The target was a DUF669 domain-containing protein from a Chloroflexota bacterium.

Target sequence: MEEAYIPGDFNVEEEFKPEPLVPQGTYHGHVTAVSYDPDQNAVVWQITLNENGGVKSDGETPIDGSILYYRNFLPREGDENELTRDGRMTKRQAKINMLRRFCDAMGVDMSTPARIAEAIRNTEWVGLHVDVQVGIREYEGQVTNEIRRMTAVSFMGKEK

Starting minibinder sequence: QMSESDLEVLIDLFQFGLVFDPDEDDPFVRPSPSNMREVREILEQMSDSDFRTFARRLGMEDRSREEVIELVQ

The predicted pose of the binder on its target:
């Protein structure tokens, strides 16, 4: 009869494996949540990948079911006083231009804060089908997936 | 030859590098060094035709390829 003890033959530091990555490429997904982060002044899109098949970088974890995020950093007070690195426009104008490109690609109206708030409150964009360009970013030795661009699957792709 | 989809991604990554500071504390806000390196490599290797299309989209037709690449060091 053995007394209870914690088996001592594991080592978290030696056995830990980082999360596998979705390989860089284009995937189908859908919007599962949209929210506003006031600290970043950003709209945060949660995307769940689906109907792709395939496995992550570990060769076994399914790609489908992966949750990825995309952020729109909105214009804020003071952006009109700063220039982009090329000096050609204000950061405010550049953020507006970037947001317009996103809205055109997604077929959504994010033209004003009030419109965004209404759409988020009413979950208007949840369920949209999207194609996402997934990449891998490295910063300070850490690698993670990112969504580089999203495009709505217009007209016939709603079910996906 | 660059697809329209790849071109749109390149434009988005490049614009992000122009707008946001590399010194920003928030890692989601600051441009990723690996992304900026990827952008520079693509710009260096792309055809003159693709580069001209890219530069036109960004209003940078008055700049050489080298000048554009230097913007996202």
């Amino acid at each position: 009869m053995e007394e209870a003890y914690i088996p001592g033959d594991f080592n978290v530091e030696e056995e830990f494996k980082p999360e596998p990555l979705v390989p860089q490429g284009t995937y189908h997904g859908h919007v599962t949540a949209v929210s506003y982060d006031p600290d970043q002044n950003a709209v945060v899109w949660q995307i769940t990948l689906n109907e792709n098949g395939g496995v992550k970088s570990d060769g076994e974890t399914p790609i489908d079911g992966s949750i990825l995020y995309y952020r729109n950093f909105l214009p804020r007070e003071g952006d009109e006083n700063e220039l982009t690195r090329d000096g050609r426009m204000t950061k405010r104008q550049a953020k507006i231009n970037m947001l317009r490109r996103f809205c055109d690609a997604m077929g959504v109206d994010m033209s004003t804060p009030a419109r965004i708030a209404e759409a988020i409150r009413n979950t208007e964009w949840v369920g949209l089908h999207v194609d996402v360009q997934v990449g891998i970013r490295e910063y300070e030795g850490q690698v993670t997936n990112e969504i580089r661009r999203m495009t709505a699957v217009s007209f016939m792709g709603k079910e996906k | 030859q660059m697809s329209e989809s790849d071109l749109e991604v390149l434009i988005d990554l490049f614009q992000f590098g122009l707008v946001f500071d590399p010194d920003e504390d928030d890692p989601f806000v600051r441009p990723s060094p690996s992304n900026m390196r990827e952008v520079r490599e693509i710009l260096e290797q792309m055809s003159d035709s693709d580069f001209r299309t890219f530069a036109r989209r960004l209003g940078m037709e008055d700049r050489s390829r080298e000048e554009v690449i230097e913007l996202v060091q």

All structures and binding outcomes were computed, and none were measured.

Carrying L71N, the binder formed a predicted interaction with the target that matched that of its parent, the starting design. Leu71, in helix 4, rested against target Asp86, and the polar Asn did the same, suggesting that this contact did not require a hydrophobic side chain. The change was not kept.

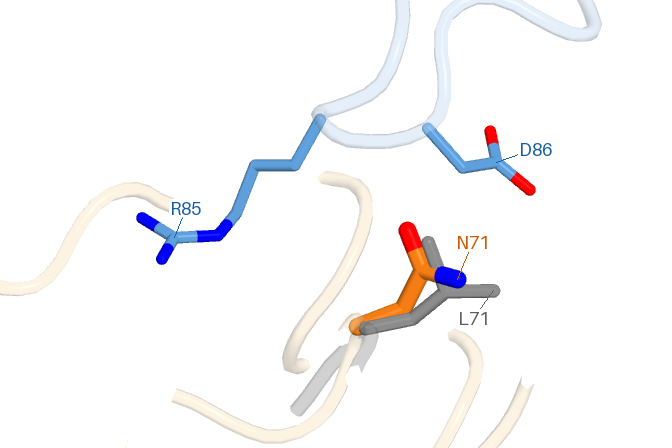
L71N near target Arg85 and Asp86, with the old side chain in gray, the new one in orange and target residues in blue. These views use one predicted model apiece and draw its polar contacts as dashes; some don't hold up in repeat predictions, and the text doesn't count them.

With P22D, the binder was predicted to rank alongside the parent. Both Pro and Asp at this loop position only grazed target Arg85, so the added negative charge yielded no salt bridge. The parent was retained.

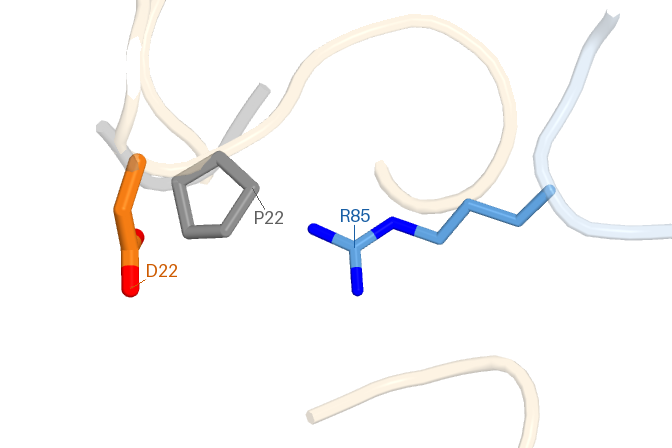
P22D near target Arg85.

Following E8Q, the modelled complex was far less stable, and the candidate was dropped. Glu8, in helix 1, had formed salt bridges with target Arg101 and Arg149. The neutral Gln still lay against Arg149 but lost these bridges and a backbone hydrogen bond to Arg101, while nearby binder residues lost contact with target Met98. Since Glu and Gln are similar in size, the missing charge was the likely cause.

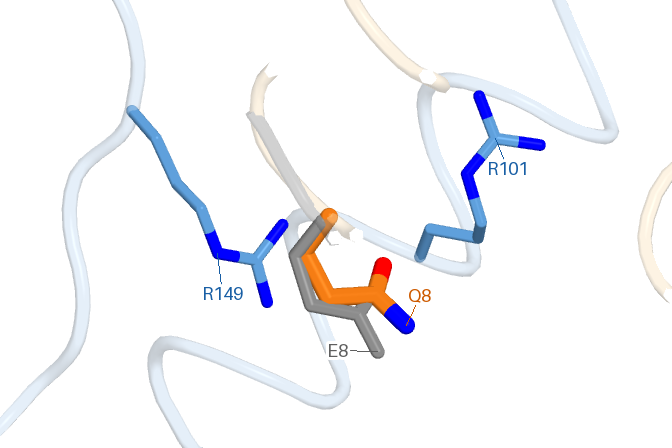
E8Q with target Arg101 and Arg149.

For predicted binding, Q15L/P27G was neutral. Leu15 in helix 1 leaned on target Met98 as Gln had, whereas Gly27 in the loop gave up a backbone hydrogen bond to target Arg137. Elsewhere, a salt bridge formed with target Arg85 and another with target Arg88 disappeared, possibly offsetting each other. Neither change was kept.

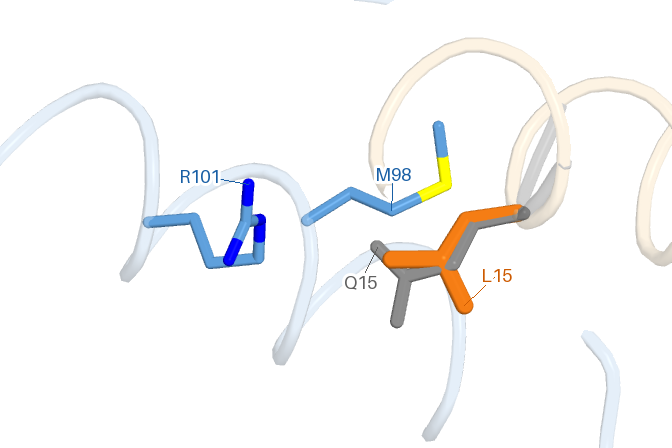
Q15L with target Met98 and Arg101.

Versus the parent, the G17Y/S34Y candidate was predicted to be an equally good binder. Tyr17 in helix 1 lay against target Arg85 and hydrogen-bonded to it, replacing the backbone bond made by Gly. In helix 2, Tyr34 exchanged the serine's contacts with target Glu138 for packing against target Ile136. The larger side chains apparently brought no net benefit, and the parent stood.

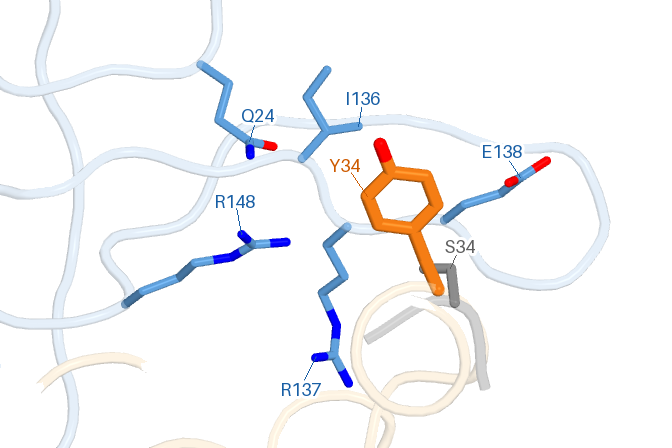
S34Y with target Ile136, Arg137 and Glu138.

The model suggested that F16Y/L18K left affinity far lower than before. In helix 1, Tyr16 gained a hydrogen bond to target Tyr70 but lost the aromatic contact with target Phe73. Lys18 kept the backbone pairing with target Arg85 and added a salt bridge to target Asp86, while binder Asn35 lost its hydrogen bond to target Arg148. The new polar contacts evidently did not compensate, although neither change could be blamed alone. Both were discarded.

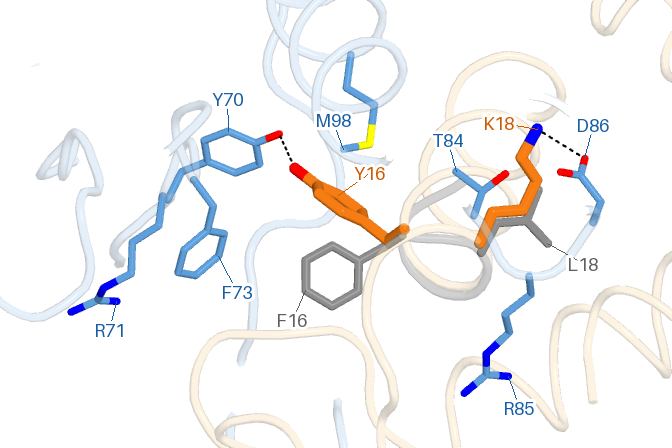
F16Y/L18K with target Tyr70, Phe73, Arg85, Asp86 and Met98.

Carrying L13F/F20W, the binder formed a far weaker predicted interaction than the parent did. Phe13 in helix 1 still met target Arg148, but Trp20 in the loop contacted target Met98 instead of Phe73. Binder Phe16 also left Phe73, and binder Asn35 lost its bond to Arg148. The added bulk may have disturbed a close fit, and the pair was rejected.

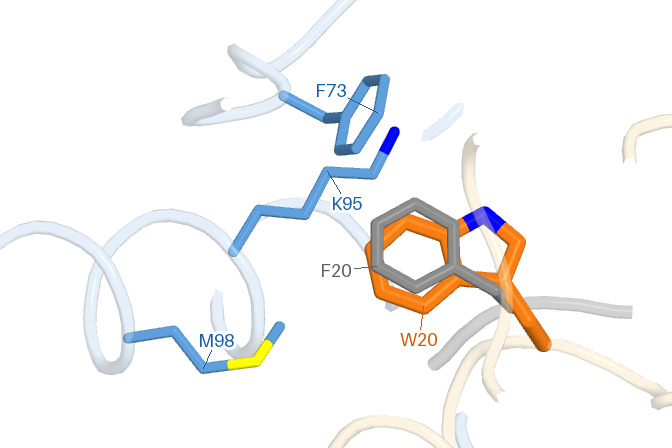
F20W with target Phe73, Lys95 and Met98.

With E38N, the binder was predicted to rank below the parent. Glu38 in helix 2 had formed a salt bridge with target Arg148, which the shorter, uncharged Asn scarcely reached. No other contacts changed, making that bridge the probable explanation. Glu38 was retained.

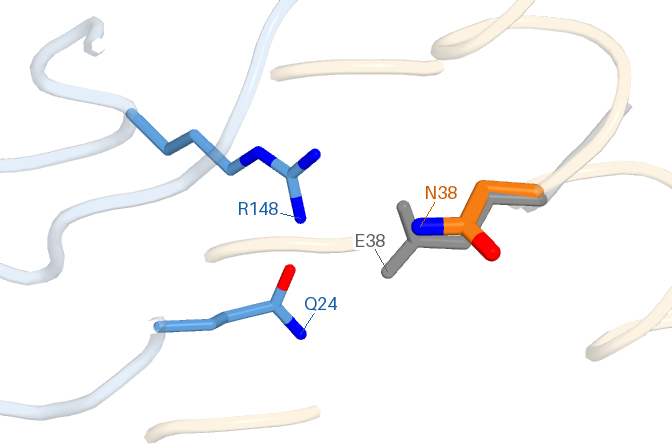
E38N with target Gln24 and Arg148.

Following V9S, the complex was computed to be much less stable. Val9 in helix 1 had nestled against target Gln133, Arg148 and Arg149, whereas Ser offered only a hydrogen bond to Gln133. These long target side chains have nonpolar stems as well as polar tips, and the small Ser probably could not cover them as Val did. The change was dropped.

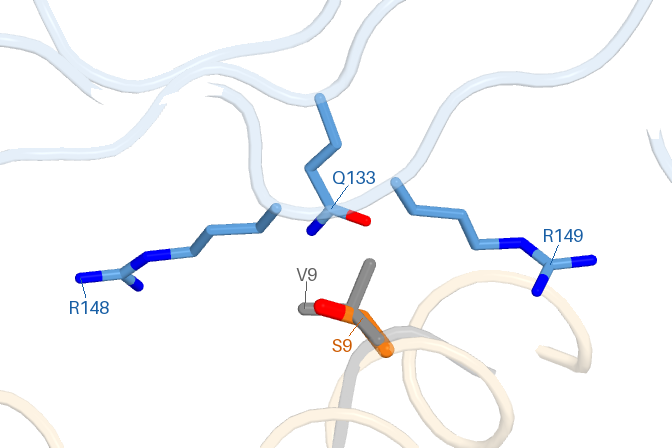
V9S with target Gln133, Arg148 and Arg149.

In terms of predicted binding, V29A was beneficial. The smaller Ala kept this loop position in contact with target Phe73. Backbone hydrogen bonds appeared from binder Arg30 to target Arg137 and from binder Leu58 to target Arg88, which lost its salt bridge with binder Asp62 but was no longer close to the like charge of binder Arg63. Removing the branched side chain may have let the loop settle more comfortably. This candidate became the parent.

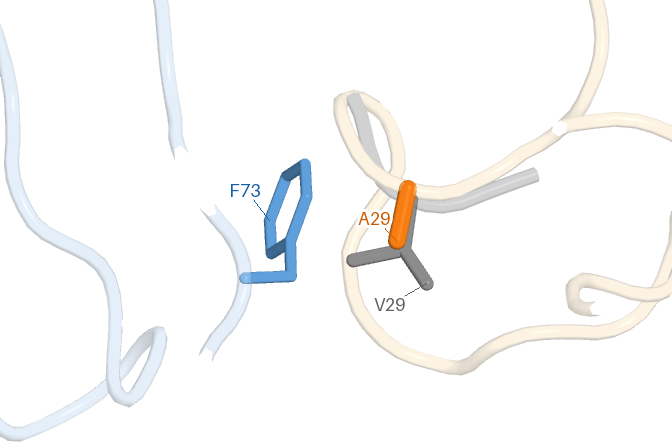
V29A with target Phe73.

Versus the new parent, the L18E/Q73E candidate was predicted to be much the weaker binder. It could not be placed reliably on the target, so its contacts were unknown. In the parent, Leu18 lay against target Asp86, while the binder's terminal Gln73 made no lasting contact. Repulsion between Glu18 and Asp86 was therefore plausible but unproven. Neither change was kept.

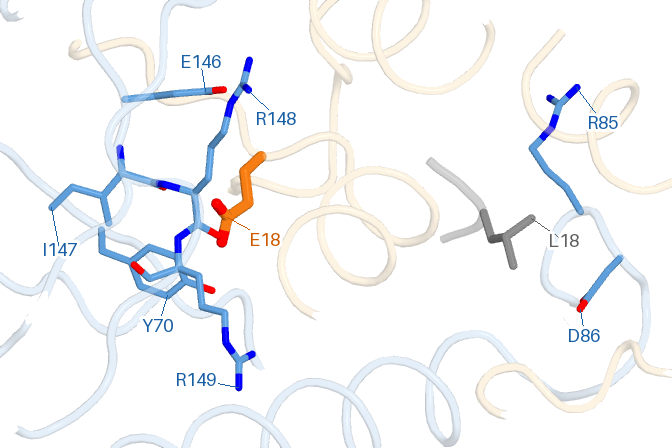
L18E laid onto the parent's pose, near target Arg85 and Asp86.

The model indicated that S5D left affinity about where it was. In this parent, Ser5 in helix 1 made only marginal contact with target Gln133, and Asp did no more, consistent with a position at the edge of the interface. Ser5 was retained.

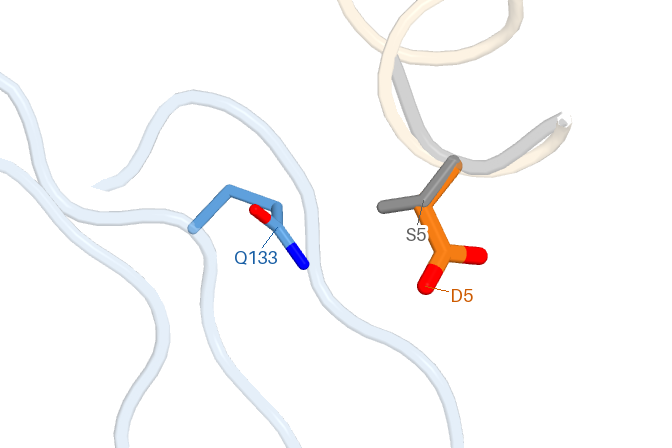
S5D near target Gln133.

Carrying L18S/N35H, the binder formed an interaction predicted to be far weaker than the parent's. Ser18 preserved the backbone pairing with target Arg85 but no longer covered target Asp86. In helix 2, His35 kept the asparagine's hydrogen bond to target Glu146 but not that to Arg148, and neighbouring contacts with target Arg137 and Glu138 were also lost. Either change could have been responsible, and both were discarded.

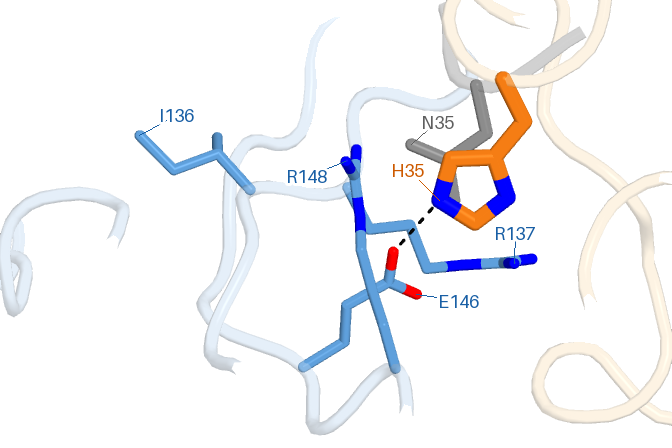
N35H with target Arg137, Glu146 and Arg148.

With S5R/S34E, the binder was expected to rank level with the parent. The longer Arg5 reached target Thr26 and Gln133, while Glu34 lost the serine's hydrogen bond to the backbone of target Glu138 and placed a like charge beside that residue. The effects may have cancelled, or both may have been small. The parent was unchanged.

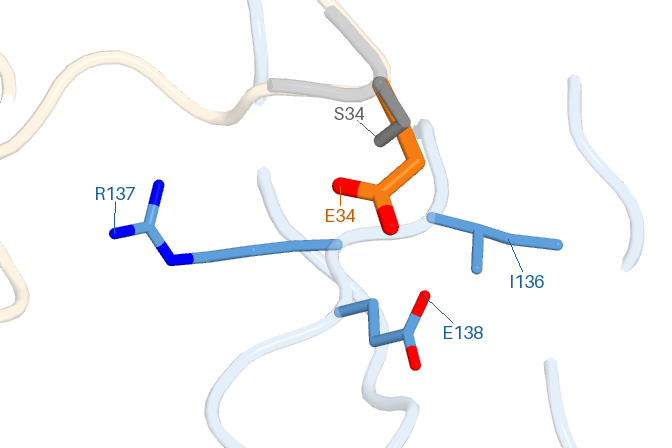
S34E with target Ile136, Arg137 and Glu138.

Following Q15S/E38P, the predicted complex was far less stable, and the candidate was rejected. Ser15 still touched target Met98, but Pro38 lost the salt bridge to target Arg148 and had no persistent contact of its own. This agreed with E38N. The larger penalty might have reflected proline straining helix 2, although a contribution from Q15S could not be excluded.

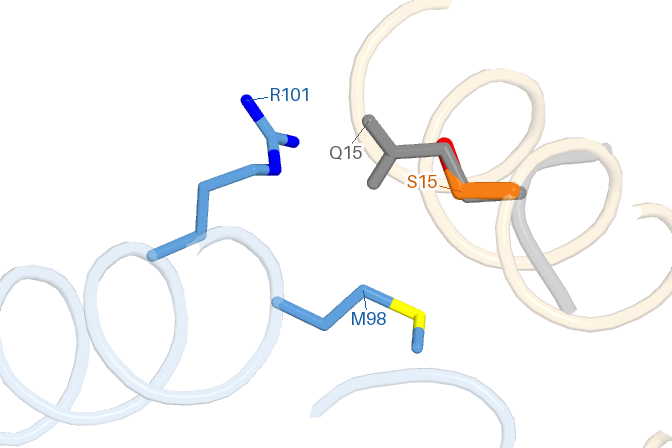
Q15S with target Met98 and Arg101.

As far as predicted binding went, L18R was detrimental. Arg18 formed a salt bridge with target Asp86 and touched target Thr84, but lost the backbone pairing with target Arg85. Binder Met60 and Arg63 also lost their contacts with Asp86. Together with the Lys, Glu and Ser candidates, each of which carried a second change, this suggested that the fit of Leu mattered more than complementary charge. Leu18 was retained.

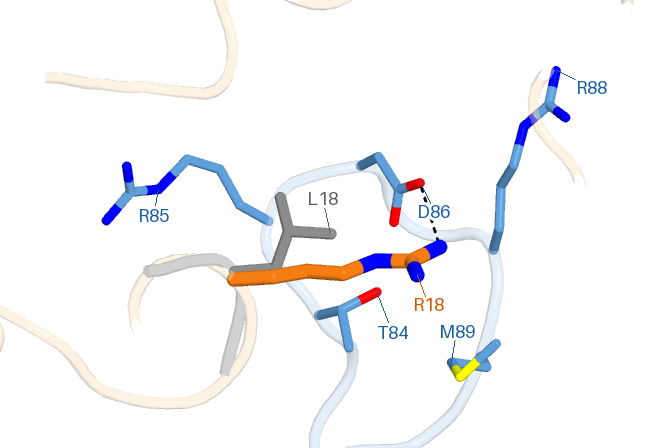
L18R with target Thr84, Arg85 and Asp86.

Versus the parent, the D26N/F28L candidate was predicted to be the stronger binder, and both loop changes were adopted. Asn26 stayed against target Gln40 without the hydrogen bond that Asp had made, and Leu28 lay against target Arg71 as Phe had. These contacts did not explain the gain, and neither change was tested alone.

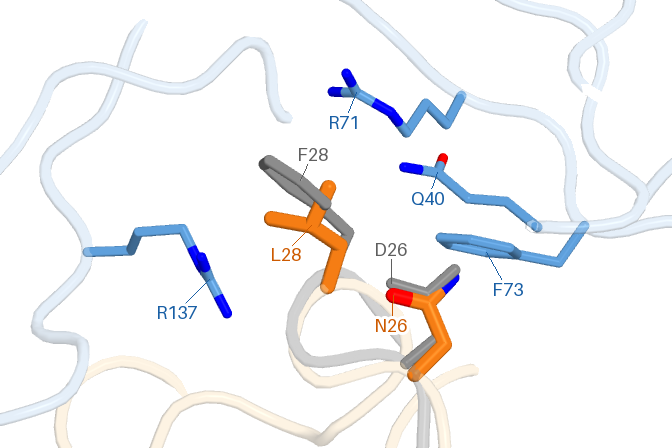
D26N/F28L with target Gln40, Arg71, Phe73 and Arg137.

The best design overall carried D26N/F28L/V29A and was predicted to bind far better than the starting design, with a confidently modelled interface.

Final sequence: QMSESDLEVLIDLFQFGLVFDPDEDNPLARPSPSNMREVREILEQMSDSDFRTFARRLGMEDRSREEVIELVQ

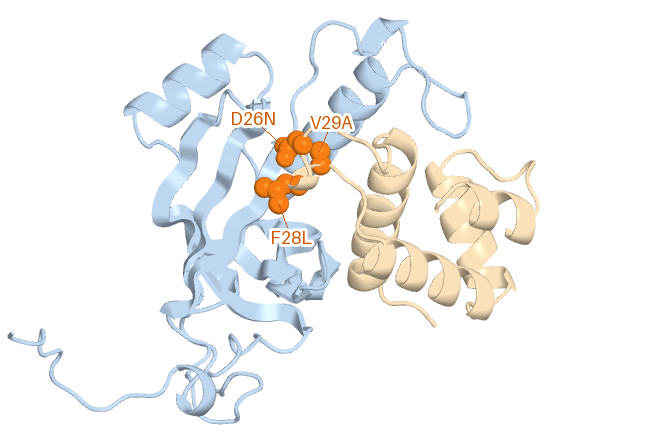
The final complex, with the target in pale blue, the binder in pale orange and the D26N/F28L/V29A side chains as orange spheres.

Overall, the predictions favored a binder that met the target's arginines with both negative charge and nonpolar packing. Binder Glu8 and Asp12 paired with target Arg101 and Arg149, and binder Glu38 with target Arg148, while binder Val9 and Leu13 supplied hydrophobic contact in the same region. Binder Phe16 and Phe20 against target Phe73, Leu18 against target Arg85 and Asp86, and Asn35 bonded to target Glu146 and Arg148 also appeared to carry the interface, although positions 13, 16, 20 and 35 were changed only in pairs and Asp12 was never varied.

The predicted gains came from the binder's loop, with a small Ala at position 29 and the combination of a neutral Asn26 and an aliphatic Leu28. Binder positions 5, 17, 22, 27, 34 and 71 tolerated the changes tried without net benefit. The predictions argued against removing the acids at positions 8 and 38, putting a small polar residue at 9, or replacing Leu18 with a charged or polar side chain, even one that added a salt bridge. They also disfavored candidates with larger aromatic side chains at 16 or 20, which lost contact with target Phe73.